# Exploring a minibinder interface on phosphoglycerate mutase

The target is a phosphoglycerate mutase from Rhodospirillales, possibly a single domain of the protein.

Target sequence: MTVVPKRWWWVRHAPVAGADGRLYGQLDVACETGDGDAFRALAAGLPREAAWFVSPLRRTQQTLAAIGAQRALPVPTARIEPAFAEQHFGRWQGRSWPEMQAADPALYEAFWRNPTRTAPPGGESFLAQMRRTERAITRLSATTAETDLVCVAHAGTIRSAVALALNLTPETALALVIDNLSITRLEFVEDGLLHSHGGSWRVRTVNQPGRCLADWSSARPAC

Its binding site is built mostly from helices and loops, and mixes aromatic and charged side chains. The binder has 65 residues and meets this site through its first helix, third helix and C-terminal tail.

Starting binder: SKEEEEQGQIDFFRRILKAKGKRQAAAADADFNEGDAKEIDALVDALSDEQVYAIIKMYQEMFQN

Predicted structure:
């Protein structure tokens, strides 16, 4: 019996349109899709055939549509995975950090003393996001027929995926930089000998900039 | 004002940085003492407001969507 790895290709959605330093979380804000060269470079770095996933938030769906517009072959209908939504920041969504502090100074201080494990008011902690993301990745790794899984998601979701692969604490996971339109590649091999849920993960790349290759190419006259 | 908000964040985060630094150092060193804690406070106090503000932006970006 041949062991076939599952290859996860995580893409962080394009930048939020009109970003202004406010915390959006699960607010359904749009993203900027006008940089065709960035999407062309990104699309070229993704597998030709894959299962495609998005979060329920439209900025991930808009990013996928912009990737699809650059491909010769159409992207299959993407599956919406609710567990891949960004962290829910509750009543802090749409607010600036000073506004959050003014509204509830005690909770704001409690949050910054333990930012991975403190839930914003009416929201969830980053640890809670990690747990729901981990469960979905474990399930989809076991149940998806396709070998390649491309998922357009959010920084917190992708940090959670890397944390699962490397057994990181939530605190260490927040240290990961995940840029808009980057590719993070993780491979999972189900290992029936020693592991039941952690499996054997391989980290191929974290935060690979698709635009870096495009920028290098764009510095030459062949644009 | 934006400047007052920024200064409020700077003053707040100096306290947070001191608390985090002492907690991390104590976890790493069973012999951590009050003199070590004072050294950490002094290191944080030596940061300029501009440097603290840059650190704040880095931490806020950890939660950027």
């Amino acid at each position: 019996m041949t062991v076939v790895p599952k290859r996860w290709w995580w893409v962080r959605h394009a930048p939020v349109a009109g970003a202004d330093g406010r915390l959006y979380g699960q607010l359904d804000v749009a993203c900027e899709t006008g940089d065709g060269d960035a999407f062309r470079a990104l699309a070229a770095g993704l597998p030709r055939e894959a299962a495609w996933f998005v979060s329920p938030l439209r900025r991930t769906q808009q990013t996928l549509a912009a990737i699809g517009a650059q491909r010769a072959l159409p992207v299959p209908t993407a599956r919406i995975e609710p567990a891949f939504a960004e962290q829910h920041f509750g009543r802090w969504q749409g607010r600036s950090w000073p506004e959050m502090q003014a509204a509830d100074p005690a909770l704001y201080e409690a949050f910054w003393r333990n930012p991975t494990r403190t839930a914003p008011p009416g929201g969830e902690s980053f640890l809670a996001q990690m747990r729901r993301t981990e469960r979905a990745i474990t399930r989809l790794s076991a149940t998806t027929a396709e070998t390649d899984l491309v998922c357009v998601a959010h920084a917190g979701t992708i940090r959670s995926a890397v944390a699962l692969a490397l057994n990181l604490t939530p605190e260490t996971a927040l240290a990961l930089v995940i840029d808009n339109l980057s590719i993070t590649r993780l491979e999972f091999v189900e290992d029936g000998l020693l592991h039941s849920h952690g499996g054997s993960w391989r980290v191929r790349t974290v935060n690979q900039p698709g635009r870096c290759l495009a920028d290098w190419s764009s510095a030459r006259p062949a644009c | 004002s934006k400047e007052e908000e920024e200064q409020g964040q700077i003053d707040f985060f100096r306290r947070i940085l001191k608390a985090k630094g002492k907690r991390q150092a104590a976890a790493a060193d069973a012999d951590f003492n009050e003199g070590d804690a004072k050294e950490i406070d002094a290191l944080v106090d030596a940061l300029s407001d501009e440097q603290v503000y840059a650190i704040i932006k880095m931490y806020q970006e950890m939660f950027q969507n």

All structures and binding outcomes here are computational estimates, and none has been measured. Each step makes several replacements in the template, the best binder so far.

## What comes of arginine 23 to aspartate, tyrosine 59 to methionine and glutamine 60 to histidine?

Computed binding is about level, so the template stays. On the first helix, Asp23 turns a like-charge pairing with target Arg113 into a salt bridge. On the third, His60 hydrogen bonds to target Tyr108. However, binder Gln9 loses its hydrogen bonds to target Gln101 and Tyr108, so gains and losses may cancel.

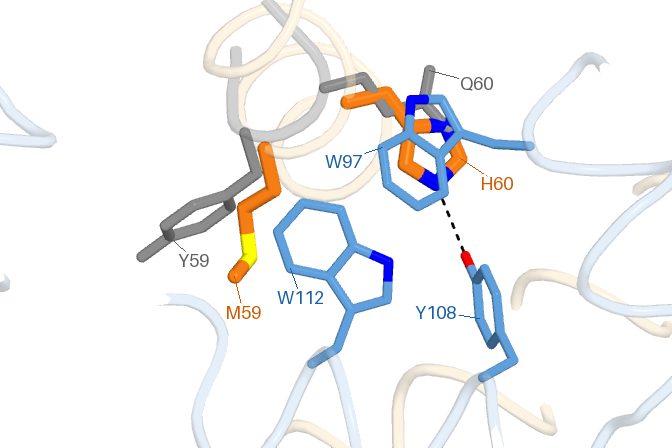
Glutamine 60 to histidine and tyrosine 59 to methionine, with old side chains gray, new ones orange, and target Trp97, Tyr108 and Trp112 blue. Throughout, dashed lines are the polar contacts of just the one model drawn; the description keeps to bonds found in a majority of the models.

## How do lysine 20 to arginine, tyrosine 59 to methionine and methionine 62 to glutamine fare?

This design comes out ahead in the prediction and becomes the template. Where Lys20 only grazed the target, Arg20 hydrogen bonds to the backbone of target Trp112 and lies against Arg113 and Pro115. Binder Gln62 keeps its predecessor's contact with target Leu174 and adds a hydrogen bond to that residue's backbone, while binder Met59 still rests on target Trp112. The new bonds plausibly help, though no replacement is isolated.

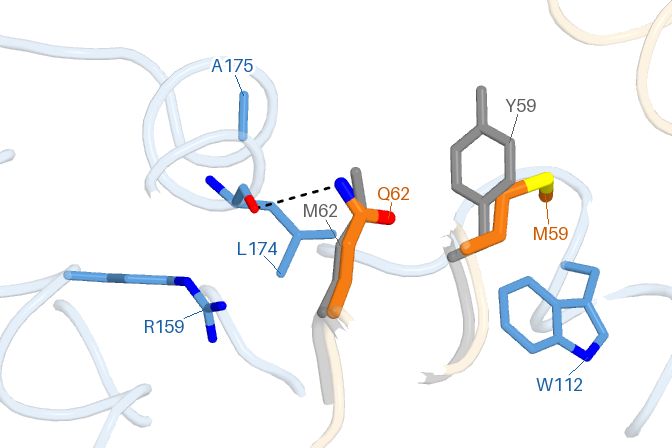
Methionine 62 to glutamine and tyrosine 59 to methionine, with target Trp112, Arg159 and Leu174.

## What about glutamine 60 to methionine, phenylalanine 63 to isoleucine and asparagine 65 to leucine?

Computed binding goes down sharply. No reliable bound arrangement emerges, leaving only the old contacts as a guide. Binder Phe63 occupies a target pocket lined by Phe89, Trp97, Phe111, Trp112, Pro115 and Leu174, which the smaller, branched isoleucine probably fills poorly. Leucine also cannot make the side-chain hydrogen bonds of binder Asn65.

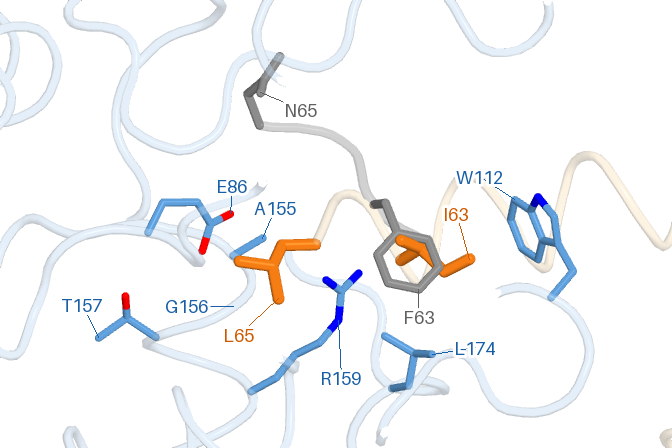
Asparagine 65 to leucine and phenylalanine 63 to isoleucine, overlaid on the template's pose, with target Glu86, Trp112 and Leu174.

## What follows from aspartate 11 to asparagine, isoleucine 16 to histidine and arginine 20 to lysine?

The calculation disfavors this set. Lys20 gives up the arginine's target contacts, perhaps because it is shorter and lacks the broad guanidinium group. Binder His16 still meets target Trp112, although with a more polar surface, and position 11 makes no lasting contact either way.

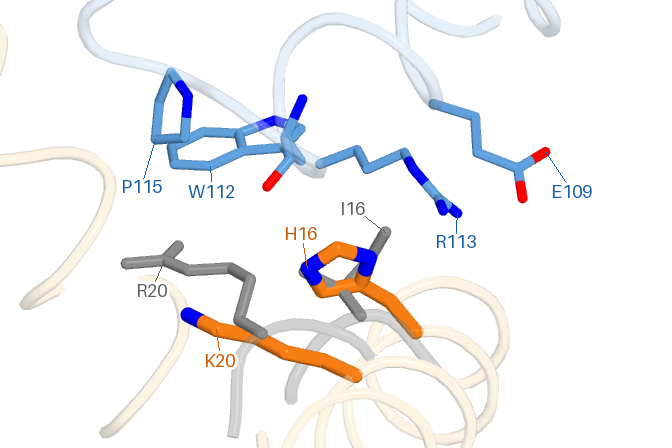
Isoleucine 16 to histidine and arginine 20 to lysine, with target Glu109, Trp112 and Arg113.

## How about phenylalanine 13 to methionine, alanine 19 to isoleucine, glutamine 64 to alanine and asparagine 65 to phenylalanine?

Together they are predicted to impair binding. Met13 loses contact with target Trp112. In the tail, Phe65 leans on target Val16 and Tyr24 but forfeits hydrogen bonds to the Tyr24 and Gly25 backbone. These losses seem to outweigh binder Ile19's closer fit against target Arg113.

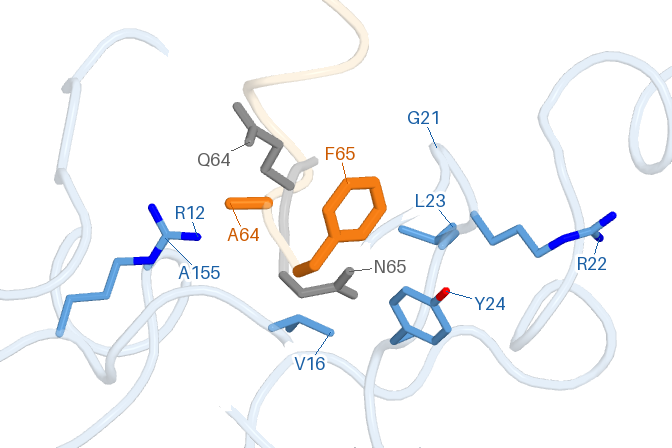
Asparagine 65 to phenylalanine and glutamine 64 to alanine, with target Arg12, Val16 and Tyr24.

## What do glycine 8 to arginine, arginine 20 to methionine, glycine 21 to leucine and aspartate 31 to asparagine do?

The variant is inferior by the score. Of these binder positions, only 20 engages the target. Methionine's side chain cannot donate a hydrogen bond to the backbone of target Trp112, which is the likeliest cost.

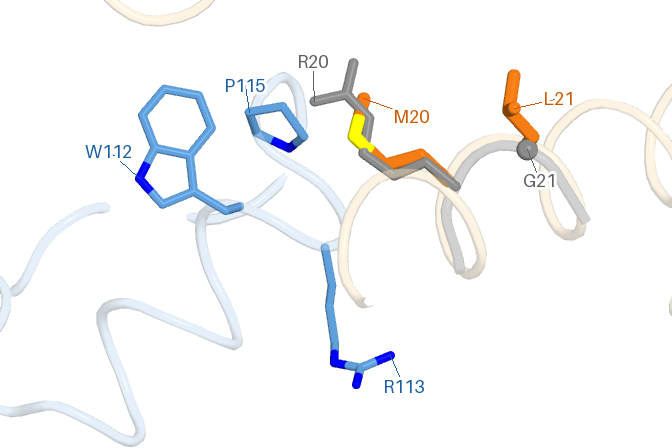
Arginine 20 to methionine and glycine 21 to leucine, with target Trp112, Arg113 and Pro115.

## Where do phenylalanine 12 to arginine, isoleucine 16 to valine, arginine 23 to tyrosine and phenylalanine 63 to methionine lead?

The design falls far behind in the prediction and cannot be placed on the target with confidence. In the template, Phe12, Ile16 and Phe63 all touch target Trp112, so changing them together may dismantle the hydrophobic center of the interface.

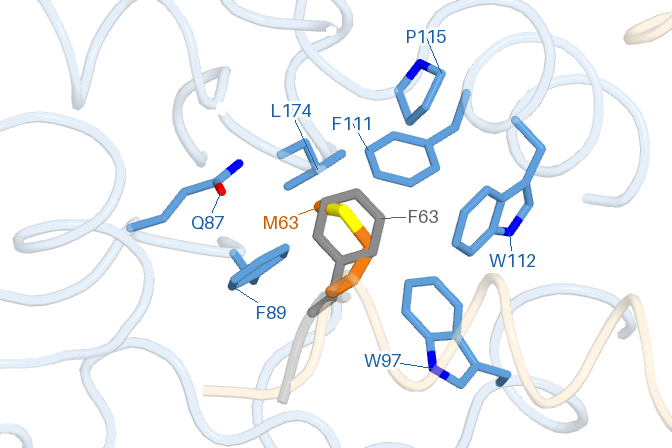
Phenylalanine 63 to methionine, with target Phe89, Trp97, Phe111 and Trp112.

## What happens with glycine 8 to asparagine, alanine 19 to isoleucine, arginine 23 to glutamate and aspartate 41 to serine?

Computed binding goes up, and all these replacements enter the template. Glu23 exchanges a hydrogen bond to the backbone of target Arg113 for a salt bridge with its side chain, and binder Ile19 settles against the same arginine. Opposite charge plus nonpolar bulk plausibly suits a residue with a positive tip and a hydrocarbon stem. Binder Gln9 also regains its bond to target Tyr108, while Asn8 and Ser41 lie outside the interface.

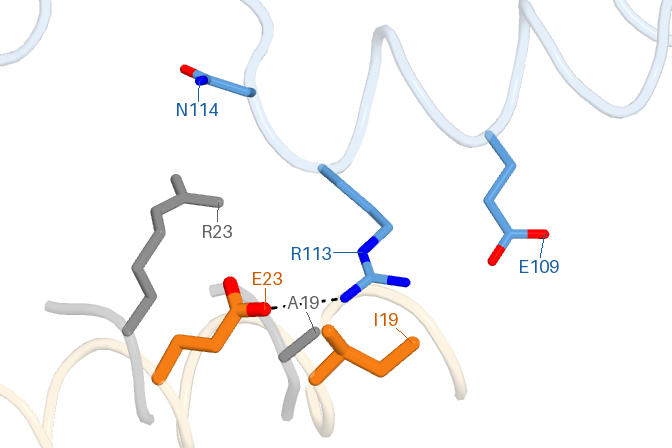
Arginine 23 to glutamate and alanine 19 to isoleucine, with target Glu109, Arg113 and Asn114.

## What is the effect of glutamine 9 to glycine, phenylalanine 13 to methionine and glutamate 23 to glutamine?

This step is strongly disfavored by the calculation. Gly9 has no side chain to bond with target Gln101 and Tyr108, Met13 lets go of target Trp112, and neutral Gln23 loses the salt bridge. Glycine may also destabilize the helix.

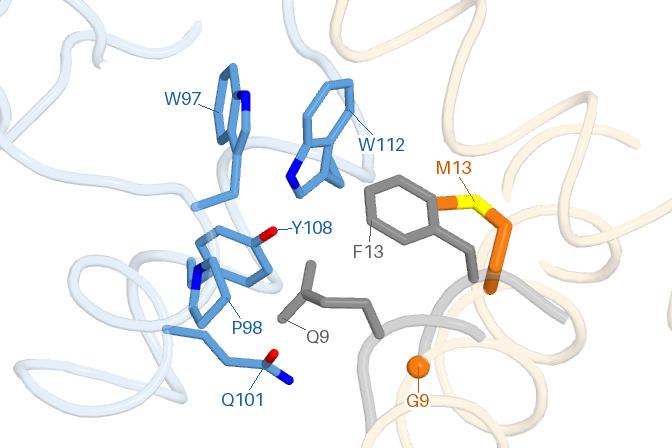
Glutamine 9 to glycine and phenylalanine 13 to methionine, with target Gln101, Tyr108 and Trp112.

## How do glutamate 23 to aspartate, glutamine 60 to methionine and glutamine 62 to arginine compare?

They come out behind in the prediction. Asp23 keeps the salt bridge, and Met60 still touches target Trp97 and Trp112. Binder Arg62 reaches target Ala175 but loses the hydrogen bond to Leu174's backbone, a possible cause of the decline.

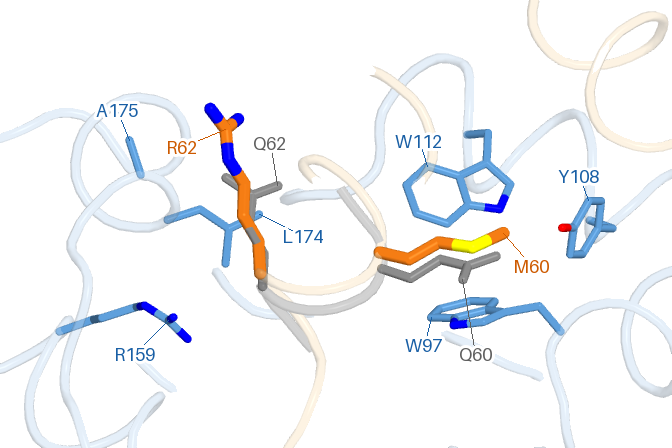
Glutamine 62 to arginine and glutamine 60 to methionine, with target Trp97, Trp112, Leu174 and Ala175.

## What comes of glutamate 23 to aspartate, glutamate 39 to alanine, leucine 43 to alanine and serine 48 to threonine?

Predicted binding is essentially unchanged, and the template is kept. The shorter Asp23 only brushes target Arg113 here, suggesting that the salt bridge is not decisive alone. The other replacements, in the second helix and a loop, sit outside the interface.

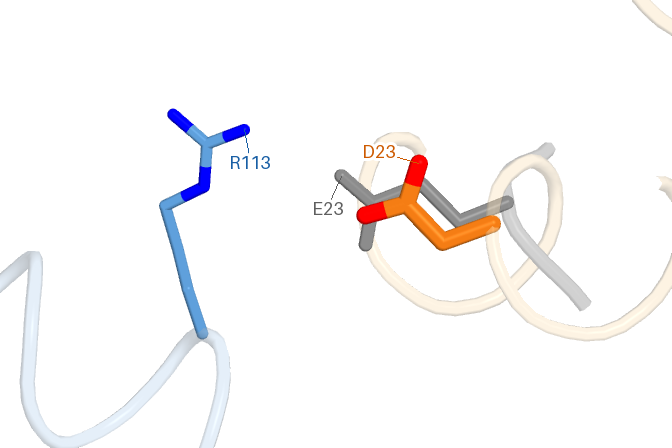
Glutamate 23 to aspartate, with target Arg113.

## What about glutamine 9 to methionine, isoleucine 16 to methionine and glutamine 64 to arginine?

These are predicted to impair binding severely. Met9 loses the contact with target Pro98 and the hydrogen bonds to Gln101 and Tyr108. Binder Met16 spreads over more of the target, apparently without compensating, and Arg64 remains peripheral. As with glycine, the result points to a need for polar groups at position 9.

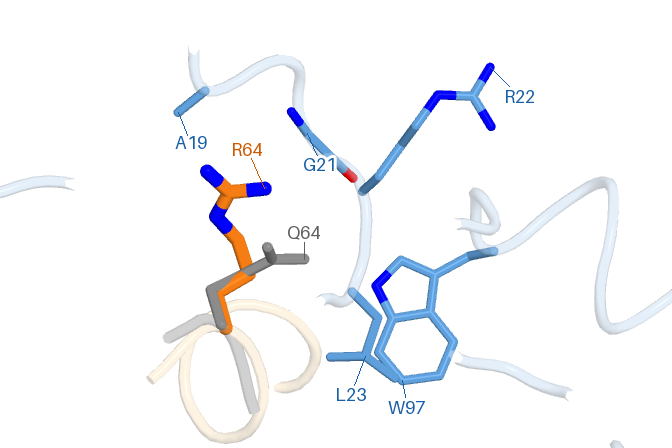
Glutamine 64 to arginine, with target Ala19, Arg22 and Trp97.

## How do phenylalanine 12 to leucine, arginine 15 to leucine, glutamine 62 to alanine and phenylalanine 63 to methionine fare?

By the score, this design is far inferior. Leu12 no longer reaches target Trp112, and Leu15 cannot form the arginine's salt bridge with target Glu109. On the third helix, Ala62 loses target Leu174, while Met63 misses target Phe89 and Pro115. The losses on both helices probably add up.

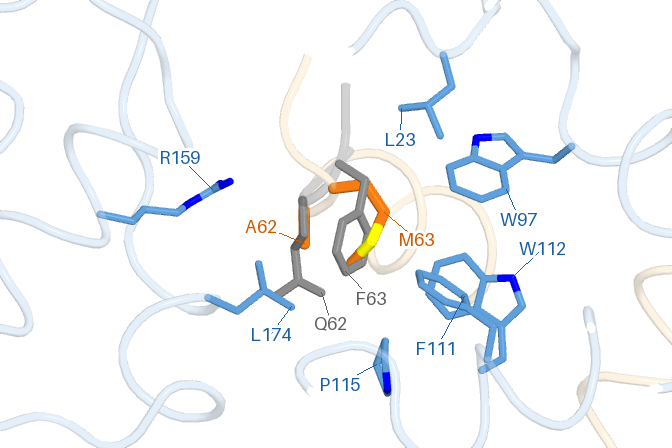
Phenylalanine 63 to methionine and glutamine 62 to alanine, with target Trp112, Pro115 and Leu174.

## What follows from glutamate 5 to methionine, phenylalanine 12 to tyrosine, glutamine 62 to lysine and asparagine 65 to serine?

Computed binding drops steeply. Tyr12 bonds to the backbone of target Pro105 but leaves Trp112, and binder Met5 only skims target Pro98. Lys62 lacks the hydrogen bond to target Leu174, while Ser65 trades target Arg59 and Glu86 for Tyr24. Any of these shifts could contribute.

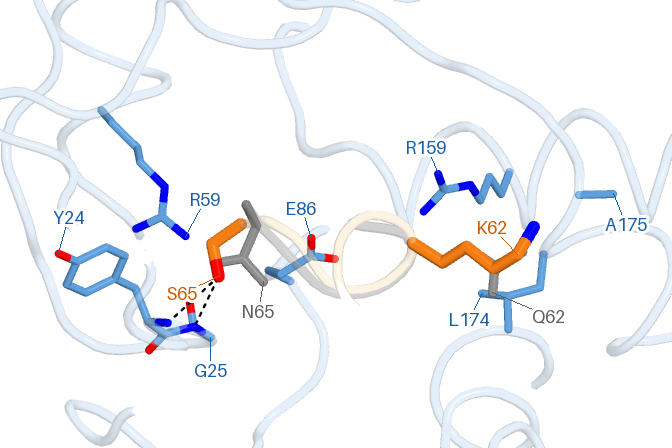
Asparagine 65 to serine and glutamine 62 to lysine, with target Tyr24, Arg59, Glu86 and Leu174.

## What do isoleucine 16 to leucine, glutamine 60 to isoleucine, glutamine 62 to isoleucine and phenylalanine 63 to leucine do?

The calculation heavily disfavors them. Leu16 and Ile60 retain their predecessors' contacts, but Ile62 cannot hydrogen bond to target Leu174 through its side chain. Binder Leu63, like methionine, misses target Phe89 and Pro115, suggesting that hydrophobicity alone does not satisfy this pocket.

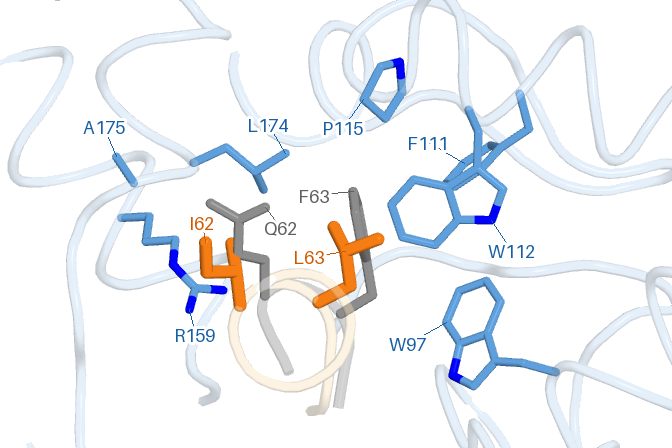
Phenylalanine 63 to leucine and glutamine 62 to isoleucine, with target Phe111, Pro115 and Leu174.

## What happens with arginine 20 to lysine, glutamate 23 to arginine and isoleucine 56 to leucine?

Computed binding goes down. Lys20 again fails to bond to the backbone of target Trp112, and binder Arg23 puts a positive charge back beside target Arg113. Both plausibly matter, whereas Leu56 has no lasting target contact.

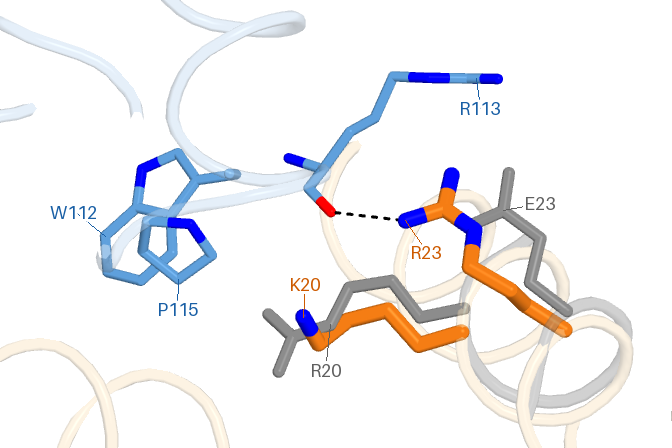
Arginine 20 to lysine and glutamate 23 to arginine, with target Trp112, Arg113 and Pro115.

## The resulting design

The best design is the template from the eighth step, which is far ahead of the starting binder in the prediction. It combines Arg20, Met59 and Gln62 from the second step with Asn8, Ile19, Glu23 and Ser41.

Final binder: SKEEEEQNQIDFFRRILKIRGKEQAAAADADFNEGDAKEISALVDALSDEQVYAIIKMMQEQFQN

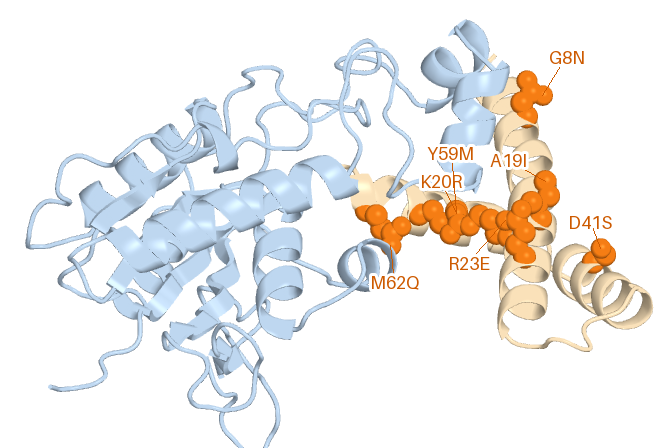
The final complex, with the target pale blue, the binder pale orange, and side chains that differ from the start as orange spheres.

## What this target wants from a binder

Because replacements came in groups, preferences at single positions are inferences. The predictions favor a hydrophobic center around target Trp112, formed by binder Phe12, Phe13, Ile16 and Met59, with the ring of Phe63 filling the adjoining aromatic pocket.

Around that center, they favor well-placed hydrogen bonds: binder Gln9 to target Gln101 and Tyr108, Arg20 to the backbone of target Trp112, Gln62 to the backbone of target Leu174, and Asn65 to the backbone of target Gly25. The preferred design also matches charges, pairing binder Arg15 with target Glu109 and binder Glu23, alongside nonpolar Ile19, with target Arg113. Aspartate appears tolerable at position 23.

The predictions argue against aliphatic substitutes for binder Phe63, replacing Phe12 or Phe13, and removing the hydrogen-bonding side chains at positions 9, 20 and 62. Even a conservative swap, such as lysine for Arg20, is best avoided when it gives up a bond to the target's backbone.